# Nanobody substitutions against a head-tail adaptor protein

The target is the head-tail adaptor protein from Streptomycetaceae.

Target sequence: MALFNDQIEIHRAPLVTDDYGKHRDWDNATVVWSGRGAGVPYRRTEKPDEATRETSVRRATCYLPGDVAVDSADRILFQGRAWSPEGDAWKWKLGSRQYTMLNVRTVTK

Starting nanobody, numbered sequentially along the chain: QVQLVESGGGMVQPGGSLRLSCAASGFTFSKQVMHWVRRAPGKGPEWVSTILVTPDNTYYADSVKGRFTISRDNAKNTLYLQMNSLKPEDTALYYCAKGRDPYDFEIEKFPYWGQGTQVTVSS

Predicted structure:
């Protein structure tokens, strides 16, 4: 495991119900976890001919120490970017140490 | 109404130091991600530094790493930039800025900026 040199912050917005259904209230999001971890970028290339489309989306694997509860709707902040989970987080225990890992992609408009 | 007011700029010799402040009002300062951005003469905006909601979580442009320190005082609704070892290329109008929400990092499209404070580094 690489050194945990990234400062990482996980935000969660409350789920609110109004006349039109449920939505996340990002104006009132809170920090649900903060600590050092590792964000390890990777490049996904299924078709190398689409350079202009590739430049707008980044992906990484995020490694967090401990048993961190990550919601699929959470936003993760590290390396000067906001990220969304892509798939489920997974946990790994080695002796008394536990880690939480998840794949993430940049939050896009 | 969001207001951001920068201060602390001035003229300084190379190698000198300045501390910029940004007084914030009209929003919940402690829940926002805040940024310093600068505009040098004849250049577009250049991101300088970002501080997240947790104040220890800070990021810097490569050109200022090790010389500048961003900080915040949430009790005073104030953002700071300590600038050490100043160089002539640091000469610029410095702004504090924020996106519409904490997840917007496209600085050229930020809707909220202060008026700027001038930093001039020259002998």
């Amino acid at each position: 495991m690489a050194l945990f040199n990234d400062q990482i912050e996980i935000h969660r917005a409350p789920l609110v119900t109004d006349d039109y259904g449920k939505h996340r209230d990002w104006d009132n999001a809170t920090v649900v976890w903060s600590g050092r971890g590792a964000g390890v970028p990777y490049r996904r290339t299924e078709k190398p001919d689409e350079a202009t489309r590739e430049t707008s989306v980044r992906r990484a694997t995020c490694y967090l120490p401990g048993d961190v509860a990550v919601d699929s709707a959470d936003r993760i902040l590290f390396q000067g970017r906001a990220w969304s989970p892509e798939g489920d987080a997974w946990k790994w225990k080695l002796g008394s140490r536990q880690y939480t890992m998840l794949n993430v992609r940049t939050v896009t408009k | 109404q969001v207001q951001l007011v920068e201060s602390g700029g001035g003229m300084v010799q190379p190698g000198g130091s300045l501390r910029l402040s940004c007084a914030a009002s009209g929003f919940t300062f402690s829940k926002q991600v805040m940024h310093w951005v600068r505009r040098a003469p004849g250049k577009g905006p250049e991101w300088v530094s970002t501080i997240l909601v947790t104040p220890d979580n800070t990021y810097y442009a490569d050109s200022v790493k090790g010389r500048f320190t961003i900080s915040r005082d949430n009790a005073k609704n104030t953002l700071y930039l300590q600038m050490n070892s100043l160089k002539p290329e640091d000469t610029a109008l410095y702004y504090c800025a924020k996106g519409r929400d904490p997840y917007d990092f496209e600085i050229e499209k930020f809707p909220y900026w202060g008026q700027g404070t001038q930093v001039t580094v020259s002998s």

Every structure and effect described here comes from computing and comparing predicted complexes, not from measurement.

## Trial 1: Y103F

When Y103F is introduced into the starting design, predicted binding is greatly weakened. In the binder's CDR3, Y103 hydrogen-bonds to target H11 and lies against H11, W26, R75, L77 and A82. Phenylalanine keeps the ring but lacks the hydroxyl, and the variant has no reliable predicted pose. This suggests that the hydrogen bond helps anchor the loop.

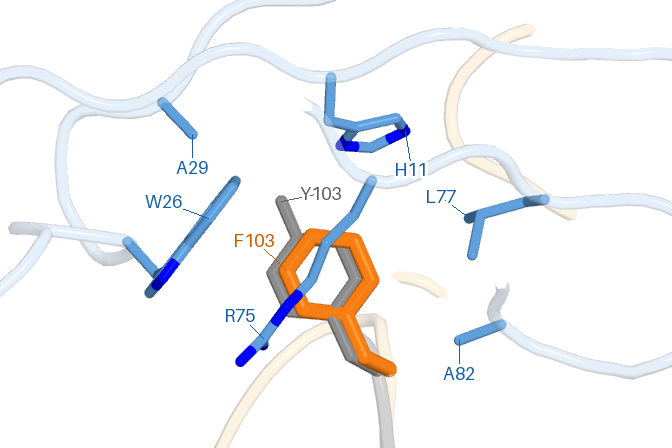
Y103F, with the old side chain in gray, the new one in orange, and target residues including H11, W26 and R75 in blue. Dashes in these pictures mark polar contacts in a single prediction; the discussion ignores those that don't recur across predictions.

## Trial 2: L52N

The L52N variant shows sharply reduced predicted binding. Binder L52, in CDR2, rests against target E9 and L77, whereas the asparagine variant cannot be placed with confidence. A polar amide is probably a poor replacement for leucine beside the hydrophobic target L77.

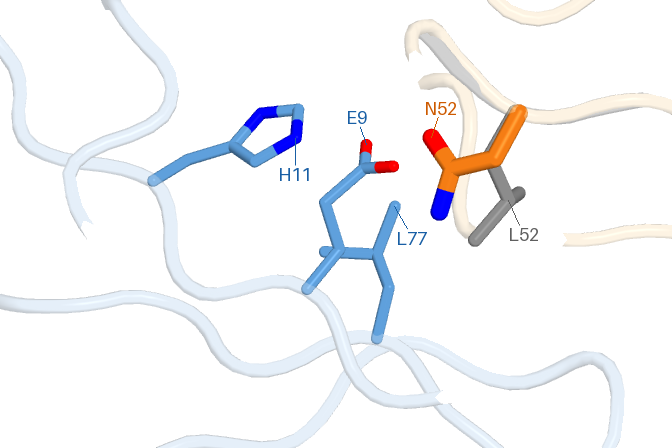
L52N, overlaid on the earlier design's pose, with target E9, H11 and L77.

## Trial 3: L52N+N57T

The modelled interaction between the target and the L52N+N57T variant suffers badly. Along with the leucine, this replaces binder N57 in CDR2, which touches target Q7 and hydrogen-bonds to E9 and S34. No dependable pose emerges. Threonine does not rescue L52N, but its own effect cannot be separated out.

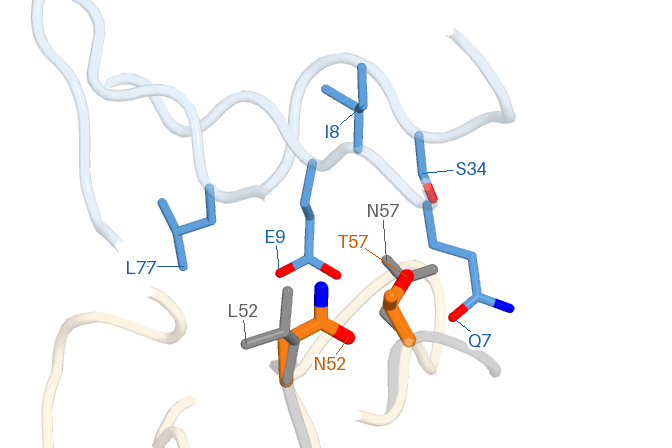
L52N+N57T, overlaid on the earlier design's pose, with target Q7, E9, S34 and L77.

## Trial 4: T54V

When T54V is introduced into the running best, still the starting design, predicted binding improves. Binder T54, in CDR2, hydrogen-bonds to target E9 through both backbone and side chain. Valine has a similar shape, with a methyl in place of the hydroxyl. It keeps the backbone bond and packs against target E9 and V31, while binder N57 also gains packing against E9. Nonpolar contact appears to be worth more here than the lost hydrogen bond. T54V is carried forward.

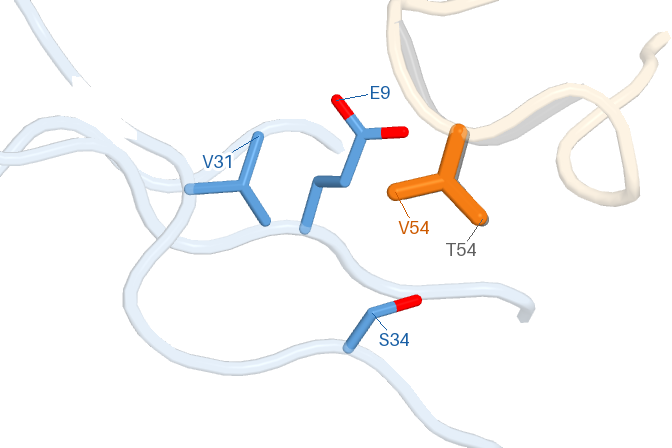
T54V beside target E9, V31 and S34.

## Trial 5: N57S+P102K

The N57S+P102K variant shows much weaker predicted binding than the running best. Binder S57 retains the hydrogen bond and packing with target E9 but gives up asparagine's contacts with Q7 and S34. In CDR3, P102 only grazes target L77, whereas K102 reaches target H11 and hydrogen-bonds to the backbone of W26. Losing proline's rigidity might cost more than these contacts return, but this trial cannot assign the loss to either substitution.

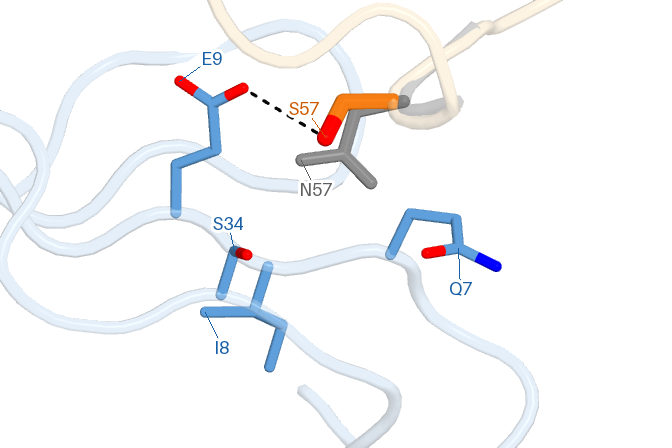
N57S with target Q7, I8, E9 and S34.

## Trial 6: Y103R

The predicted interaction suffers severely with Y103R. Tyrosine's ring fits among target H11, W26, R75, L77 and A82, and with arginine the binder's placement becomes uncertain. A flexible, charged chain probably fills this site poorly, and target R75 may repel it.

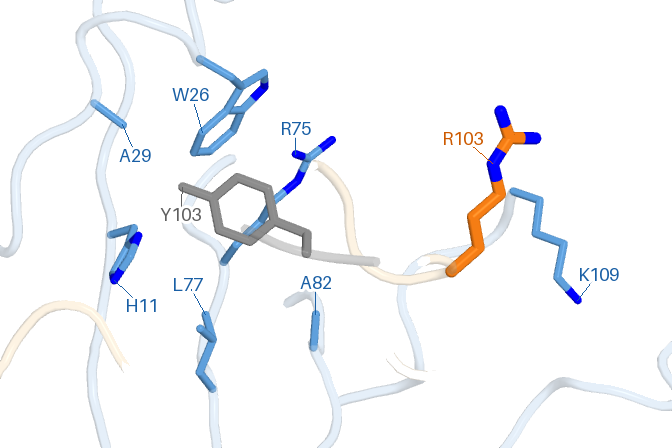
Y103R, overlaid on the earlier design's pose, with target H11, W26, R75 and L77.

## Trial 7: Y59P

When Y59P is introduced into the running best, computed binding falls steeply. Binder Y59, in CDR2, hydrogen-bonds to the backbone of target Q7 and leans on F78 and Q79. The proline variant yields no trustworthy pose. Proline has neither the aromatic surface nor a hydrogen-bond donor, and it may also distort the binder's backbone.

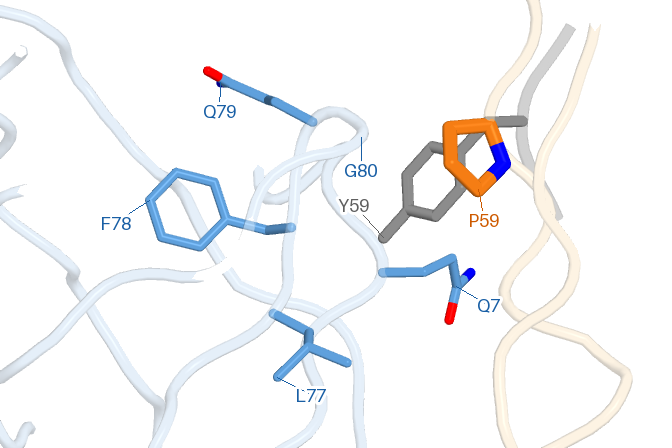
Y59P with target Q7, F78 and Q79.

## Trial 8: V54S

The V54S variant shows greatly reduced predicted binding. Serine keeps the backbone bond to target E9 and restores a side-chain bond to it. However, valine's packing against target E9 and V31 disappears, as does that of binder N57 against E9. Together with T54V, this suggests that the position gains more from nonpolar bulk than from a hydroxyl.

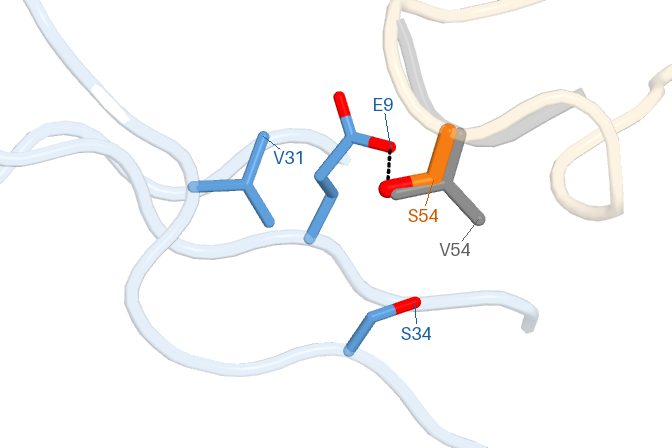
V54S beside target E9, V31 and S34.

## Trial 9: T58M

The modelled interaction between the target and the T58M variant suffers heavily. Binder T58, in CDR2, hydrogen-bonds to target Q7 through its backbone. Methionine could in principle do the same, yet the variant cannot be positioned reliably. The contacts do not explain this result.

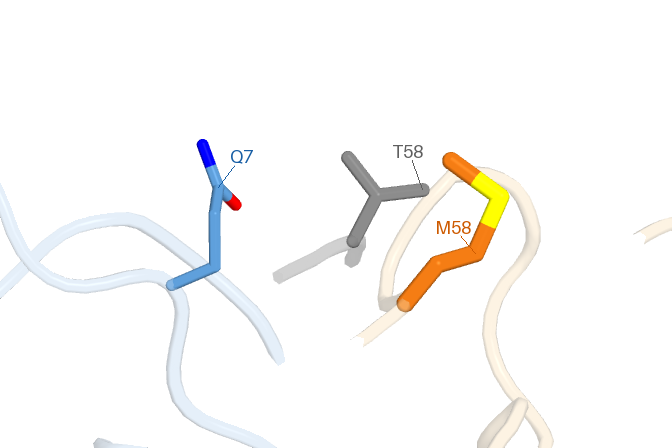
T58M next to target Q7.

## Trial 10: V53H

When V53H is introduced into the running best, binding is predicted to be far weaker. Binder V53, in CDR2, makes a backbone hydrogen bond to target E9 and nestles against H11 and V31. With histidine, the arrangement of the complex is uncertain. The larger, more polar ring may not fit where valine does.

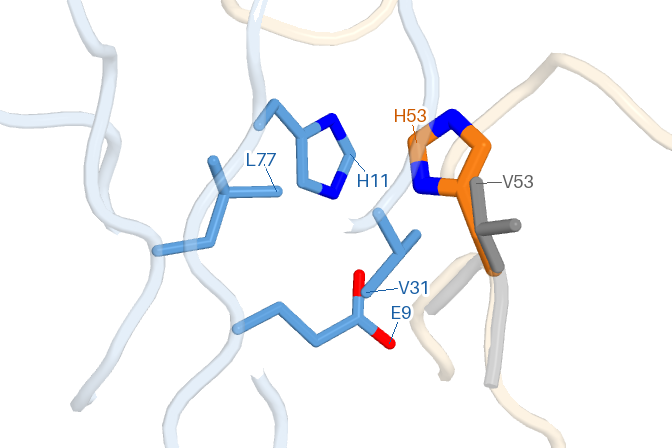
V53H with target E9, H11, V31 and L77.

## Trial 11: F105Y

The F105Y variant shows a large drop in predicted binding. Binder F105, in CDR3, lies over target G80, R81 and A82. Tyrosine keeps these contacts, and binder Y59 gains one with target G80, so the contacts do not account for the drop. One possibility is that the added hydroxyl is partly buried without a partner.

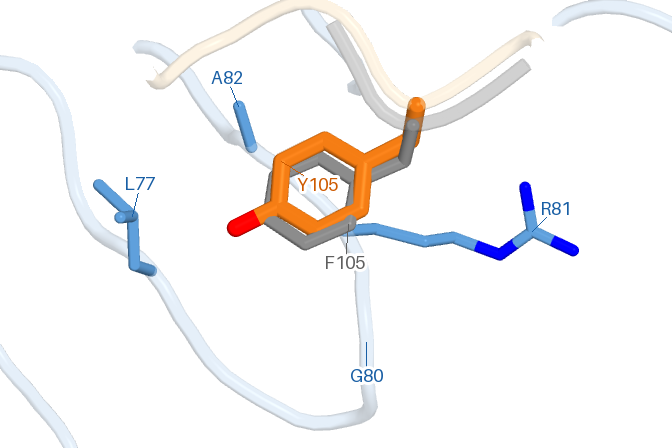
F105Y with target L77, G80, R81 and A82.

## Trial 12: Y103F

The predicted interaction suffers greatly when Y103F is repeated, now alongside T54V. As before, removing the hydroxyl leaves no reliable pose. The added packing in CDR2 apparently cannot make up for the hydrogen bond to target H11.

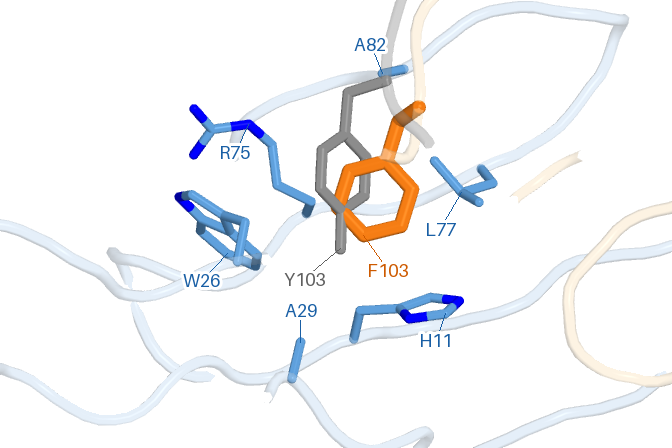
Y103F with target H11, W26, R75, L77 and A82.

## Trial 13: D56S+Y59W

When D56S+Y59W is introduced into the running best, predicted binding improves. In CDR2, D56 makes a backbone hydrogen bond to target Q7, which S56 only brushes. Binder W59 preserves tyrosine's hydrogen bond to the target Q7 backbone and its contact with F78, and trades Q79 for L77 and G80.

The larger indole offers more hydrophobic surface while remaining a hydrogen-bond donor. That may explain the gain, although neither substitution is tested alone. Both are carried forward.

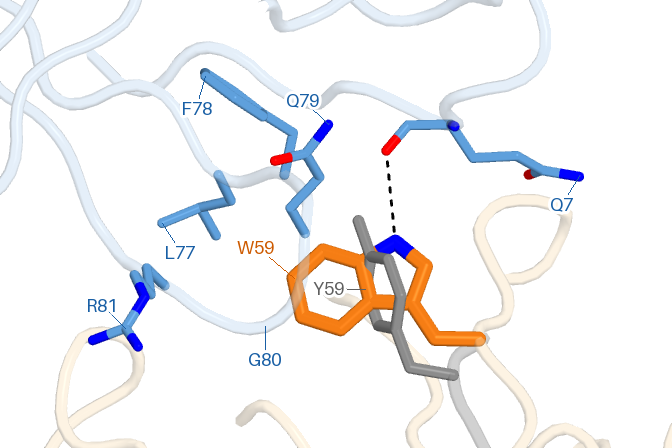
Y59W with target Q7, L77, F78, Q79 and G80.

## Trial 14: V53Y

The V53Y variant shows much poorer predicted binding. Replacing the valine that sits against target H11 and V31 again leaves the binder without a convincing placement. As with histidine, a bulky ring probably crowds the site and may disrupt the backbone bond to target E9.

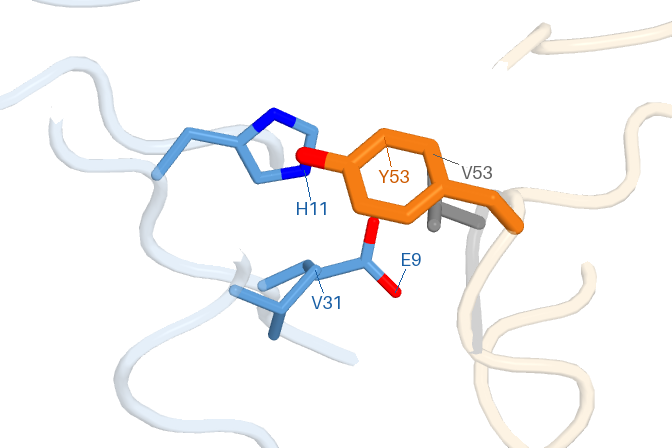
V53Y, overlaid on the earlier design's pose, with target E9, H11 and V31.

## Trial 15: L52R+V54Y

The computed interaction between the target and the L52R+V54Y variant suffers badly. In the running best, binder L52 touches target E9 and L77, and binder V54 touches E9 and V31. The variant has no dependable pose. Arginine could in principle pair with target E9, but it also brings charge near L77, and tyrosine may be too large for valine's place. Either or both could be responsible.

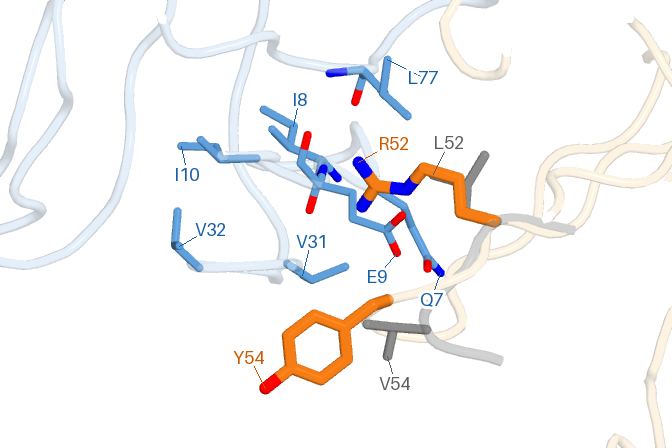
L52R+V54Y, overlaid on the earlier design's pose, with target E9, V31 and L77.

## Trial 16: N57S

When N57S is introduced alone into the running best, predicted binding improves. In this background, binder N57 makes only a hydrogen bond to target E9. Serine keeps that bond and adds packing against E9, while binder V54 gains contact with target S34. The shorter side chain may let CDR2 settle closer, and N57S is kept.

The contrast with trial 5 casts suspicion on P102K. However, the background also differs, and asparagine had more contacts to lose there.

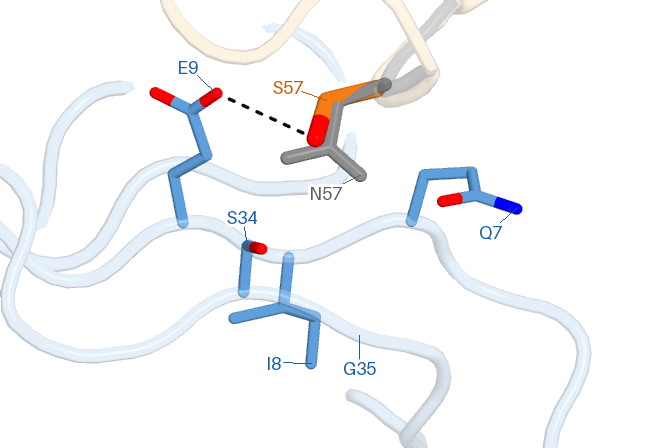
N57S with target Q7, E9, S34 and G35.

## The combined design: T54V+D56S+N57S+Y59W

The best design overall carries these four CDR2 substitutions. It is predicted to bind far better than the starting nanobody, and its interface is modelled with confidence.

Final sequence: QVQLVESGGGMVQPGGSLRLSCAASGFTFSKQVMHWVRRAPGKGPEWVSTILVVPSSTWYADSVKGRFTISRDNAKNTLYLQMNSLKPEDTALYYCAKGRDPYDFEIEKFPYWGQGTQVTVSS

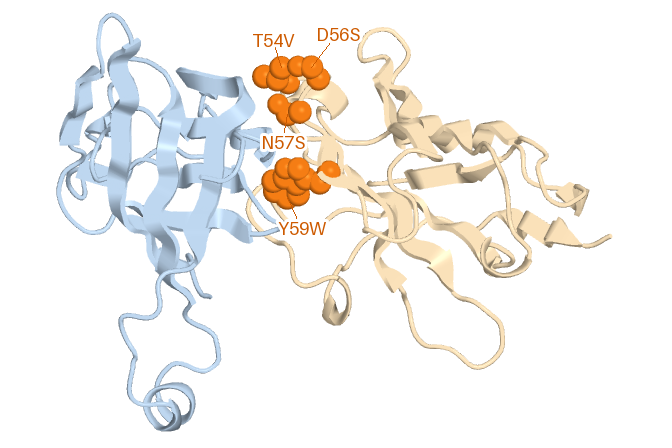
The whole final complex, with the target in pale blue, the binder in pale orange and the substituted side chains as orange spheres.

## What this target wants from a binder

The predictions favor a CDR2 that lies closely against the target strand carrying Q7, E9 and H11. Target E9 is central, taking hydrogen bonds from the backbone of binder V53 and V54 and from the side chain of S57. The preferred side chains at binder positions 52 to 54 are aliphatic: leucine, valine and valine. Serine is favored at 57, at least alongside S56 and W59. Binder position 59 suits an aromatic hydrogen-bond donor that reaches both the target Q7 backbone and the surface around F78.

In CDR3, the predictions favor tyrosine at 103, with its hydroxyl bonded to target H11, and phenylalanine at 105, over target G80, R81 and A82. Despite their similarity, neither ring can stand in for the other.

On the binder, the predictions argue against a polar residue at 52, bulky rings at 53, a small hydroxyl side chain at 54, methionine at 58, proline at 59 and arginine at 103. P102K and V54Y are doubtful, though each appears only with another substitution.